Side-chain swaps in a minibinder against a fimbrial protein

An exposed beta strand offers a binder backbone hydrogen bonds, but almost any amino acid can supply those. The chemical problem is to find side chains that hold the pairing in register and suit the surface alongside it. Here that surface belongs to a fimbrial protein from Enterobacterales, and the binder is a 63-residue minibinder.

Target sequence: MLKKLSLITIGLSLSFHAGATSFTSNVTGGTVTSNLTMMVKASCSATVGNVAFGDQAAGAIKAGTVADKNMSLDIACDTTMANYTVSFTAADGISDAAKGIIKTKANSTVGYQLKWGDDTVKAKDSVVTVGGAAIAPAKKPTAASFSIPIKVKPVALGTVVSPGAANTSVNIKLTFN

Starting binder: SEVLVGRRPDGTLHFHPLGGDPNEMDIRVFLNPDPEEEEDNVEEVEVDNEDYDEVYIWRRRPQ

Here is the predicted structure of the unmutated complex.
């Protein structure tokens, strides 16, 4: 009887029930995971020209006969973006946000009116709202590169147009999705 | 926000965002610029790049 128990005990020992070594992966080996994470985002750049009207007669500005000029926001991205928004702020202040009229730095009698140059963002020749909420385009991007044309026109801010430099800048923010 | 601005020989400006949210891009368009007027909030950068006459960092103030 005792000899058979000894043999059974030896067999159980060889069966690795004390083989917590079957847990060797739990004590000596277990997997340690180091996660490498990165979000690769598309990047965009923009190209824009200055808008210069040169010398203009005060009477022509008052009469509204100075031709508008186009500027183009030429956007180049690494990929076709799903959407964007655009917003406009005036460096020297807003004369009329709903009419898209901005002030100049030194000439309180002359401003600039902004209008959409095509149907991409809003209807062509509709007023660009300045200082308002970001504007989503009517036409979403279909290519990695695209353009947003904007018309700029000198306007009288009142009944008098005085001589003097009529310089300013427009800050434009693009936010991509 | 900060943008890198490159002025090309034809007077056009190229804007590239430097930091912050890569989904945002600030652009400045000059209307009837005065060539004698100096700009605030710019840092000139020396570059060896034939594509640009001038390169600078523009730091737009928050609204």

Every structure and binding verdict here comes from computation, not from experiment.

In the starting model, the binder's second strand pairs with target A46 and V48, while its third strand runs along target T168, V170, I172 and L174. Each candidate carries one or more swaps in the binder and is compared with the parent sequence, meaning the best design up to that point.

The first candidate is F15->N, and the predicted verdict is a loss. Binder F15, on the second strand, makes a backbone hydrogen bond with target A46 and rests its ring on target V48. With asparagine, the binder cannot be placed reliably on the target. A small polar amide is probably a poor substitute for a ring lying against valine.

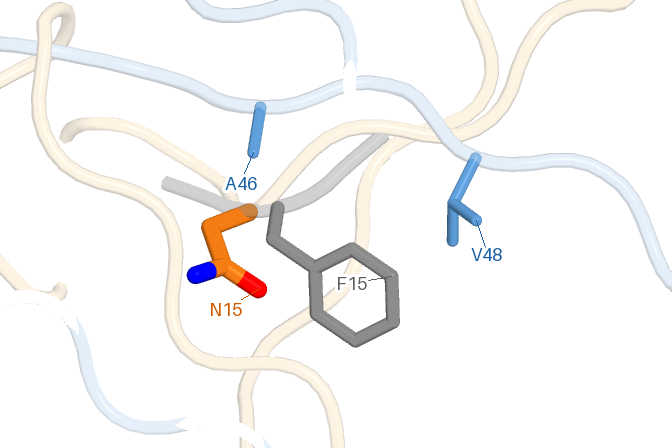
F15->N overlaid on the parent's pose near target A46 and V48, with the old side chain gray, the new one orange and target residues blue. The close-ups each come from a single predicted structure, whose polar contacts are dashed; the discussion ignores those that don't recur across predictions.

The binder bearing R28->L is predicted to underperform the parent sequence. Binder R28 lies against target S169 from the third strand, and the leucine version yields no trustworthy complex. A long side chain with a polar end may suit this serine better than a branched hydrocarbon does.

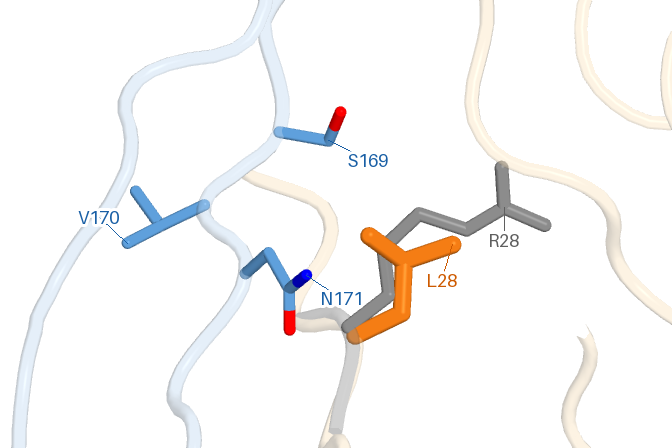
R28->L beside target S169, V170 and N171.

Against the parent sequence, H16->D is predicted to give a poorer binder. Binder H16, on the second strand, only grazes target C44 and S45, yet the aspartate candidate has no well-defined placement. Such light contact does not explain the loss, though aspartate's low preference for strands could contribute.

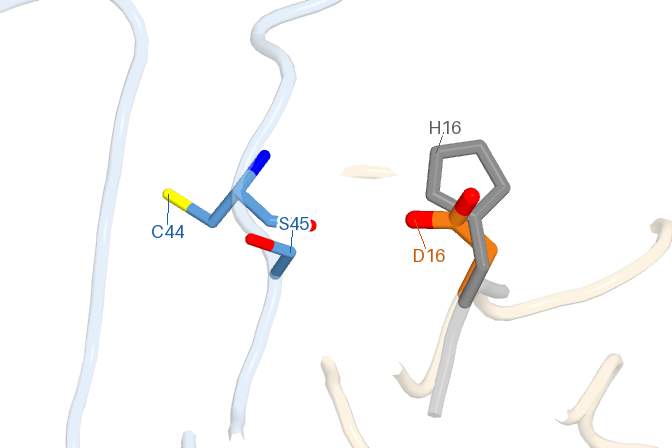
H16->D next to target C44 and S45.

For R60->K, the computed verdict is neutral. Binder R60 sits in a loop and hydrogen bonds to target T89. Lysine keeps the positive charge, gives up that bond and just brushes target N171, which suggests the bond is worth little. The parent sequence keeps its arginine.

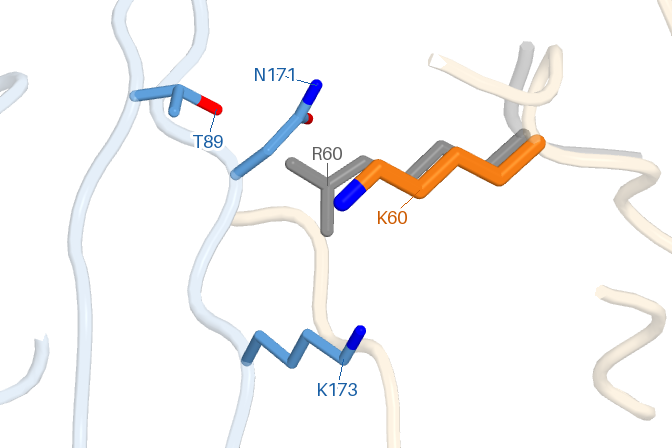
R60->K with target T89, N171 and K173.

The candidate carrying F15->G/F30->Y falls behind the parent sequence in the prediction, and its docking is uncertain. Glycine removes the ring that covers target V48 and makes the second strand more flexible. Tyrosine adds a hydroxyl to binder F30, which lies on target S169 and pairs its backbone with target V51. Either swap could be responsible.

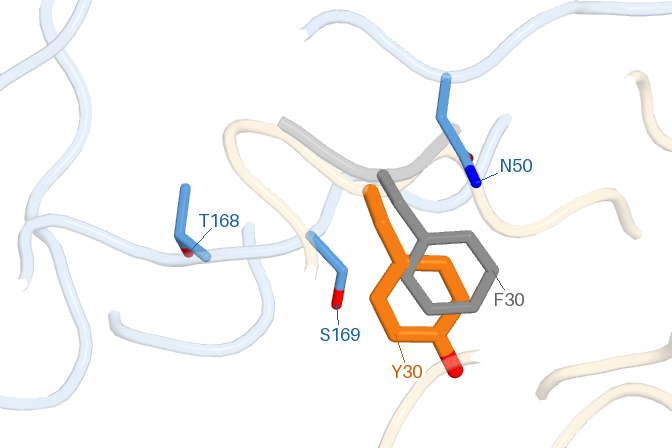
F30->Y among target N50, T168 and S169.

Relative to the parent sequence, I27->Y is expected to weaken binding. Binder I27, in the middle of the third strand, pairs with target I172 and fits its side chain among target A46, I172 and L174. No dependable arrangement emerges with tyrosine, whose ring and hydroxyl are plausibly too bulky and too polar for this hydrophobic slot.

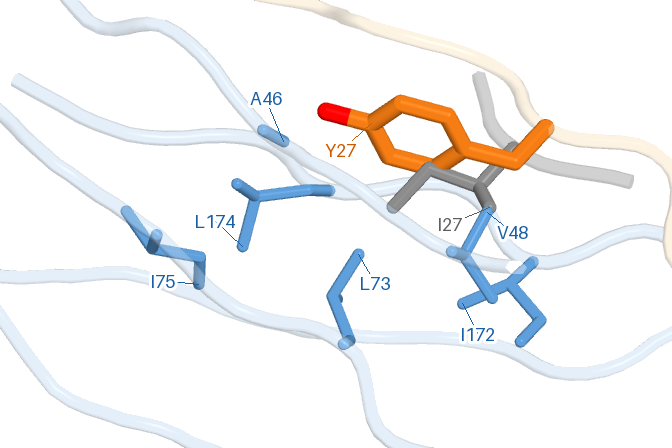
I27->Y among target A46, V48, L73, I75, I172 and L174.

Next is M25->L, and the predicted verdict is a gain. Binder M25, on the third strand, contacts target C44, S45, A46, L174 and F176. Leucine keeps all of these except F176 and preserves the backbone bond to target L174, while binder I27 loses its own contact with that residue. Added contact therefore does not explain the gain, but leucine may fill the site with less flexibility to give up. This candidate becomes the parent sequence.

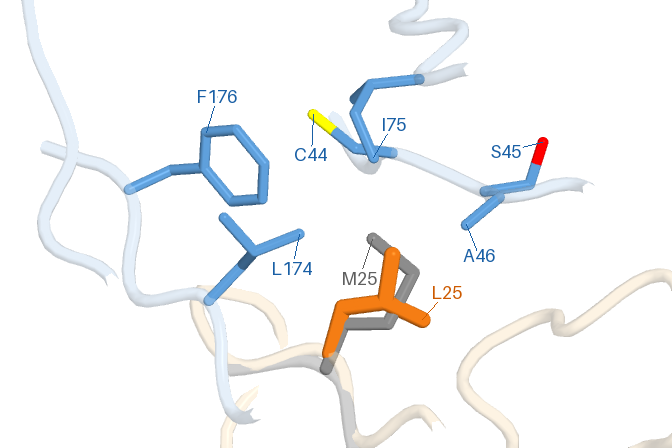
M25->L among target C44, S45, A46, I75, L174 and F176.

The binder bearing F15->M is modelled as underperforming the parent sequence. Methionine keeps the backbone bond to target A46 but no longer lies against target V48. Next door, binder H14 trades hydrogen bonds with target A46 and T47 for one with S45. Binder R28 leaves target S169, although binder I27 picks up target L73 and I172. Hydrophobicity alone seems insufficient at position 15, where the flat ring may also steady its neighbours.

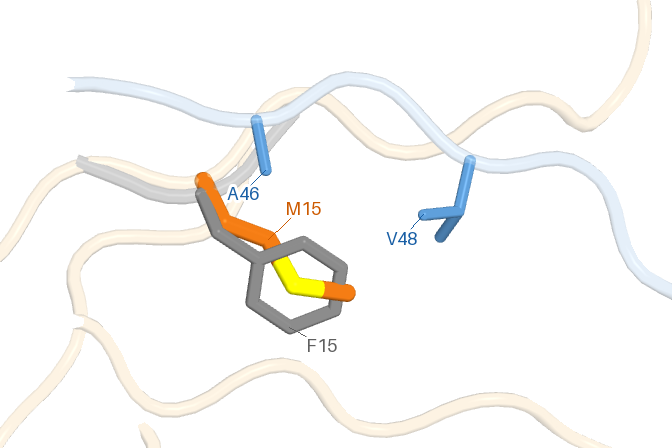
F15->M beside target A46 and V48.

Against the parent sequence, F15->S is predicted to make a much poorer binder. The model cannot settle on a complex, so there are no new contacts to read. Serine is small and polar, and presumably cannot cover target V48 as phenylalanine does.

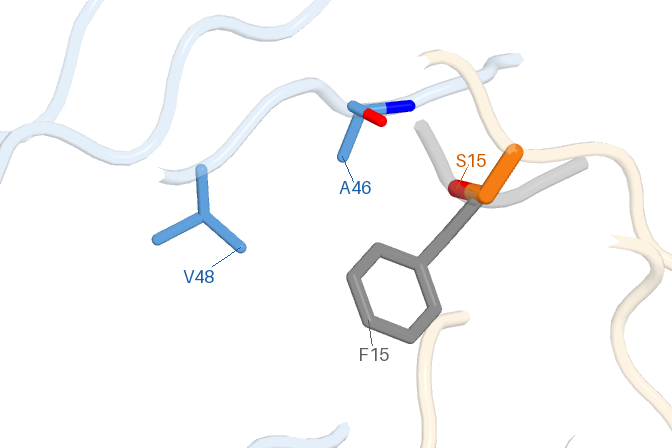
F15->S overlaid on the parent's pose, with target A46 and V48.

For L25->M/V29->N, the computed verdict is a large loss, with no reliable binding geometry. One swap restores the starting methionine beside target L174. The other puts an amide where binder V29 contacts target V48 and M71 and pairs with target V170. Since the starting binder docks with methionine in place, the likely extra cost is burying a polar group at position 29.

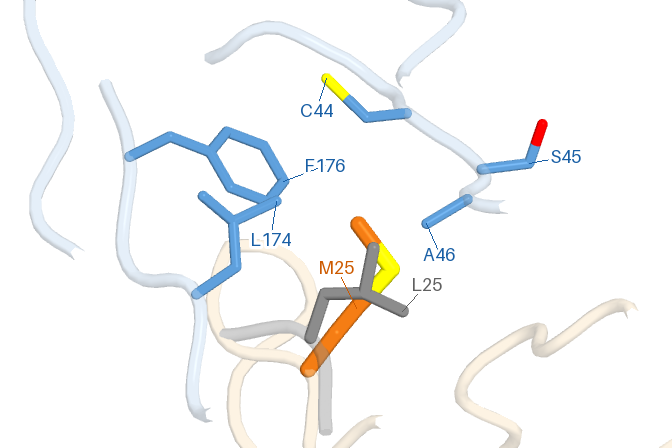
L25->M among target C44, S45, A46, L174 and F176.

The candidate with D26->E is predicted to perform like the parent sequence. Binder D26, on the third strand, makes only glancing contact with target I172 and K173, whereas the longer glutamate lies against K173. Elsewhere, binder L25, L31 and R60 lose contacts with target L174, V170 and T89, respectively. These changes may cancel out, and the swap is not kept.

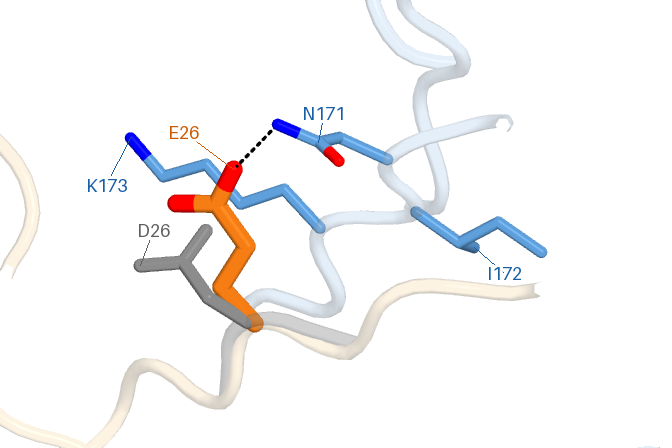
D26->E alongside target N171, I172 and K173.

Compared with the parent sequence, Q63->N is expected to leave binding about the same. Neither amide holds a steady target contact from the binder's C terminus. Binder N32 loses a hydrogen bond to the backbone of target F53 at no evident cost. The parent sequence stays as it is.

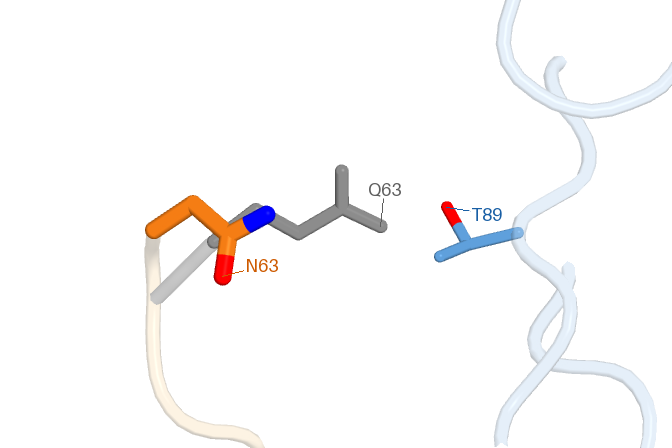
Q63->N shown with target T89.

The pair F15->L/Q63->M receives a predicted verdict of a large loss, and the binder's position becomes uncertain. Leucine replaces the ring on target V48, while methionine replaces a terminal residue with no stable contact. The other results at binder position 15 make leucine the likelier cause, although neither swap is tested alone.

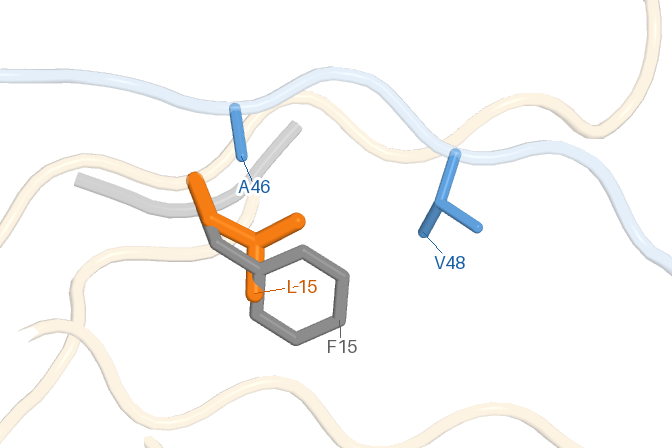
F15->L beside target A46 and V48.

The binder bearing L31->I/R60->P is predicted to outperform the parent sequence. At the end of the third strand, isoleucine retains leucine's contacts with target Y112 and T168, including the backbone bond to T168, and exchanges target V51, V152 and V170 for F53. Proline drops the bond to target T89 but also removes a positive charge close to target K173. Binder D26 now forms a salt bridge with that lysine, and binder N32 gains hydrogen bonds to target Y112 and the backbone of target A166. A strand-favoring side chain and reduced charge repulsion could both help, but their effects cannot be separated. Both swaps enter the parent sequence.

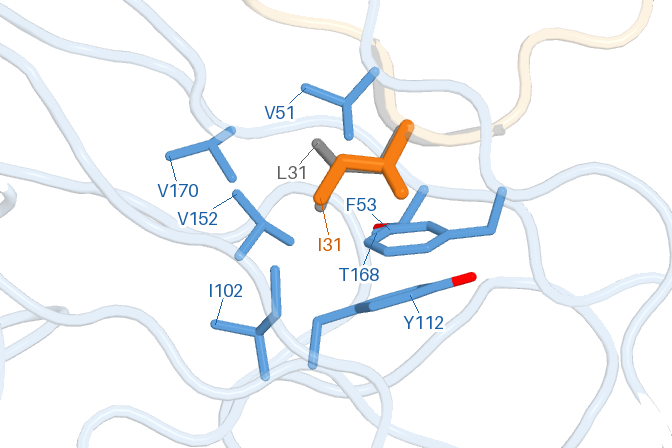
L31->I among target V51, F53, I102, Y112, V152, T168 and V170.

Against the parent sequence, T12->F/R28->H is predicted to give a weaker binder. On the second strand, phenylalanine extends threonine's contact with target G49 to T47 and V48. Histidine stays against target S169 and adds a hydrogen bond to it, and binder I27 reaches target L73. However, the salt bridge between binder D26 and target K173 disappears. That may outweigh the added contacts, though the loss cannot be assigned to either swap.

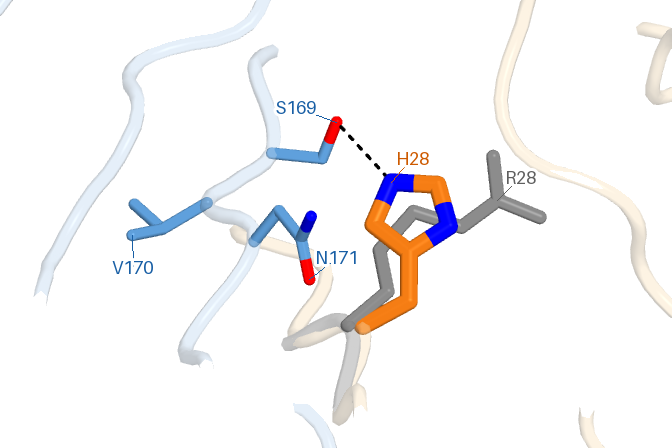
R28->H beside target S169, V170 and N171.

For L13->R, the computed verdict is a gain. Binder L13, on the second strand, contributes a backbone bond to target V48. Arginine keeps it and adds a hydrogen bond to target N50. Binder N32 also settles against target F53 while losing its bond to target A166, and binder I27 loses contact with target V48. The benefit plausibly comes from a long polar side chain reaching a partner that leucine cannot use. The swap is carried forward.

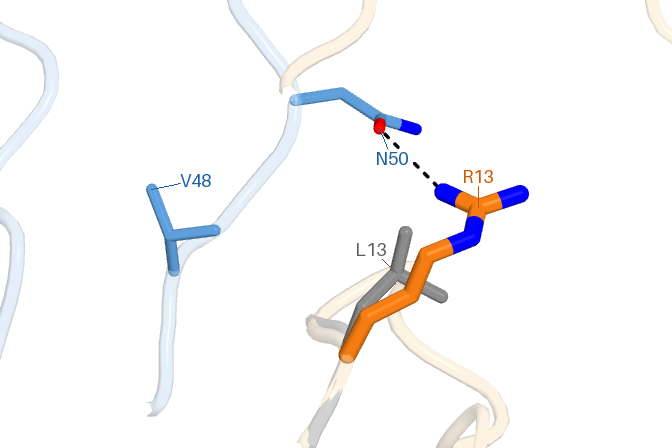
L13->R with target V48 and N50.

The best design overall carries L13->R/M25->L/L31->I/R60->P. It is predicted to bind far better than the starting binder, and its interface is modelled with confidence.

Final binder: SEVLVGRRPDGTRHFHPLGGDPNELDIRVFINPDPEEEEDNVEEVEVDNEDYDEVYIWRPRPQ

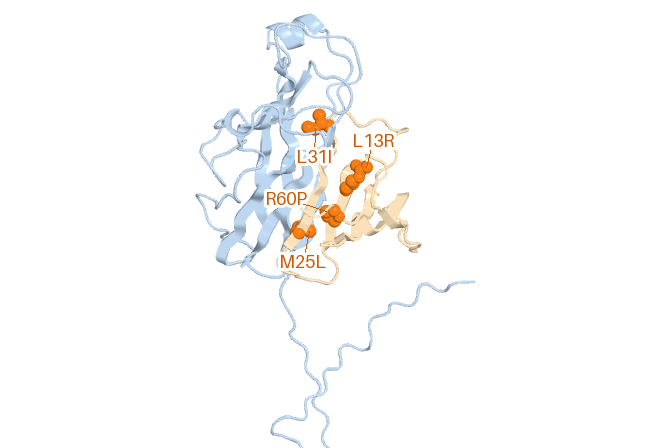
The whole final complex, with the target pale blue, the binder pale orange and the side chains that differ from the start as orange spheres.

The predictions favor a binder that pairs its backbone with both sides of this site, using positions 13 and 15 against target V48 and A46, and positions 25, 27, 29 and 31 against target L174, I172, V170 and T168. The latter row fares best with aliphatic side chains, here leucine, isoleucine, valine and isoleucine. Binder position 15 favors phenylalanine over target V48, and every candidate that replaces it ranks lower, even when the replacement is hydrophobic.

Around that core, the predictions favor polar side chains with a partner in reach: binder R13 with target N50, binder E24 and D26 with target K173, binder R28 along target S169, and binder N32 by target F53 and Y112. Binder positions 60 and 63 appear more tolerant, though a positive charge near target K173 may be better left out. The binder changes to avoid are removing the ring at 15, or placing aspartate at 16, tyrosine at 27, leucine at 28 or, probably, a polar residue at 29.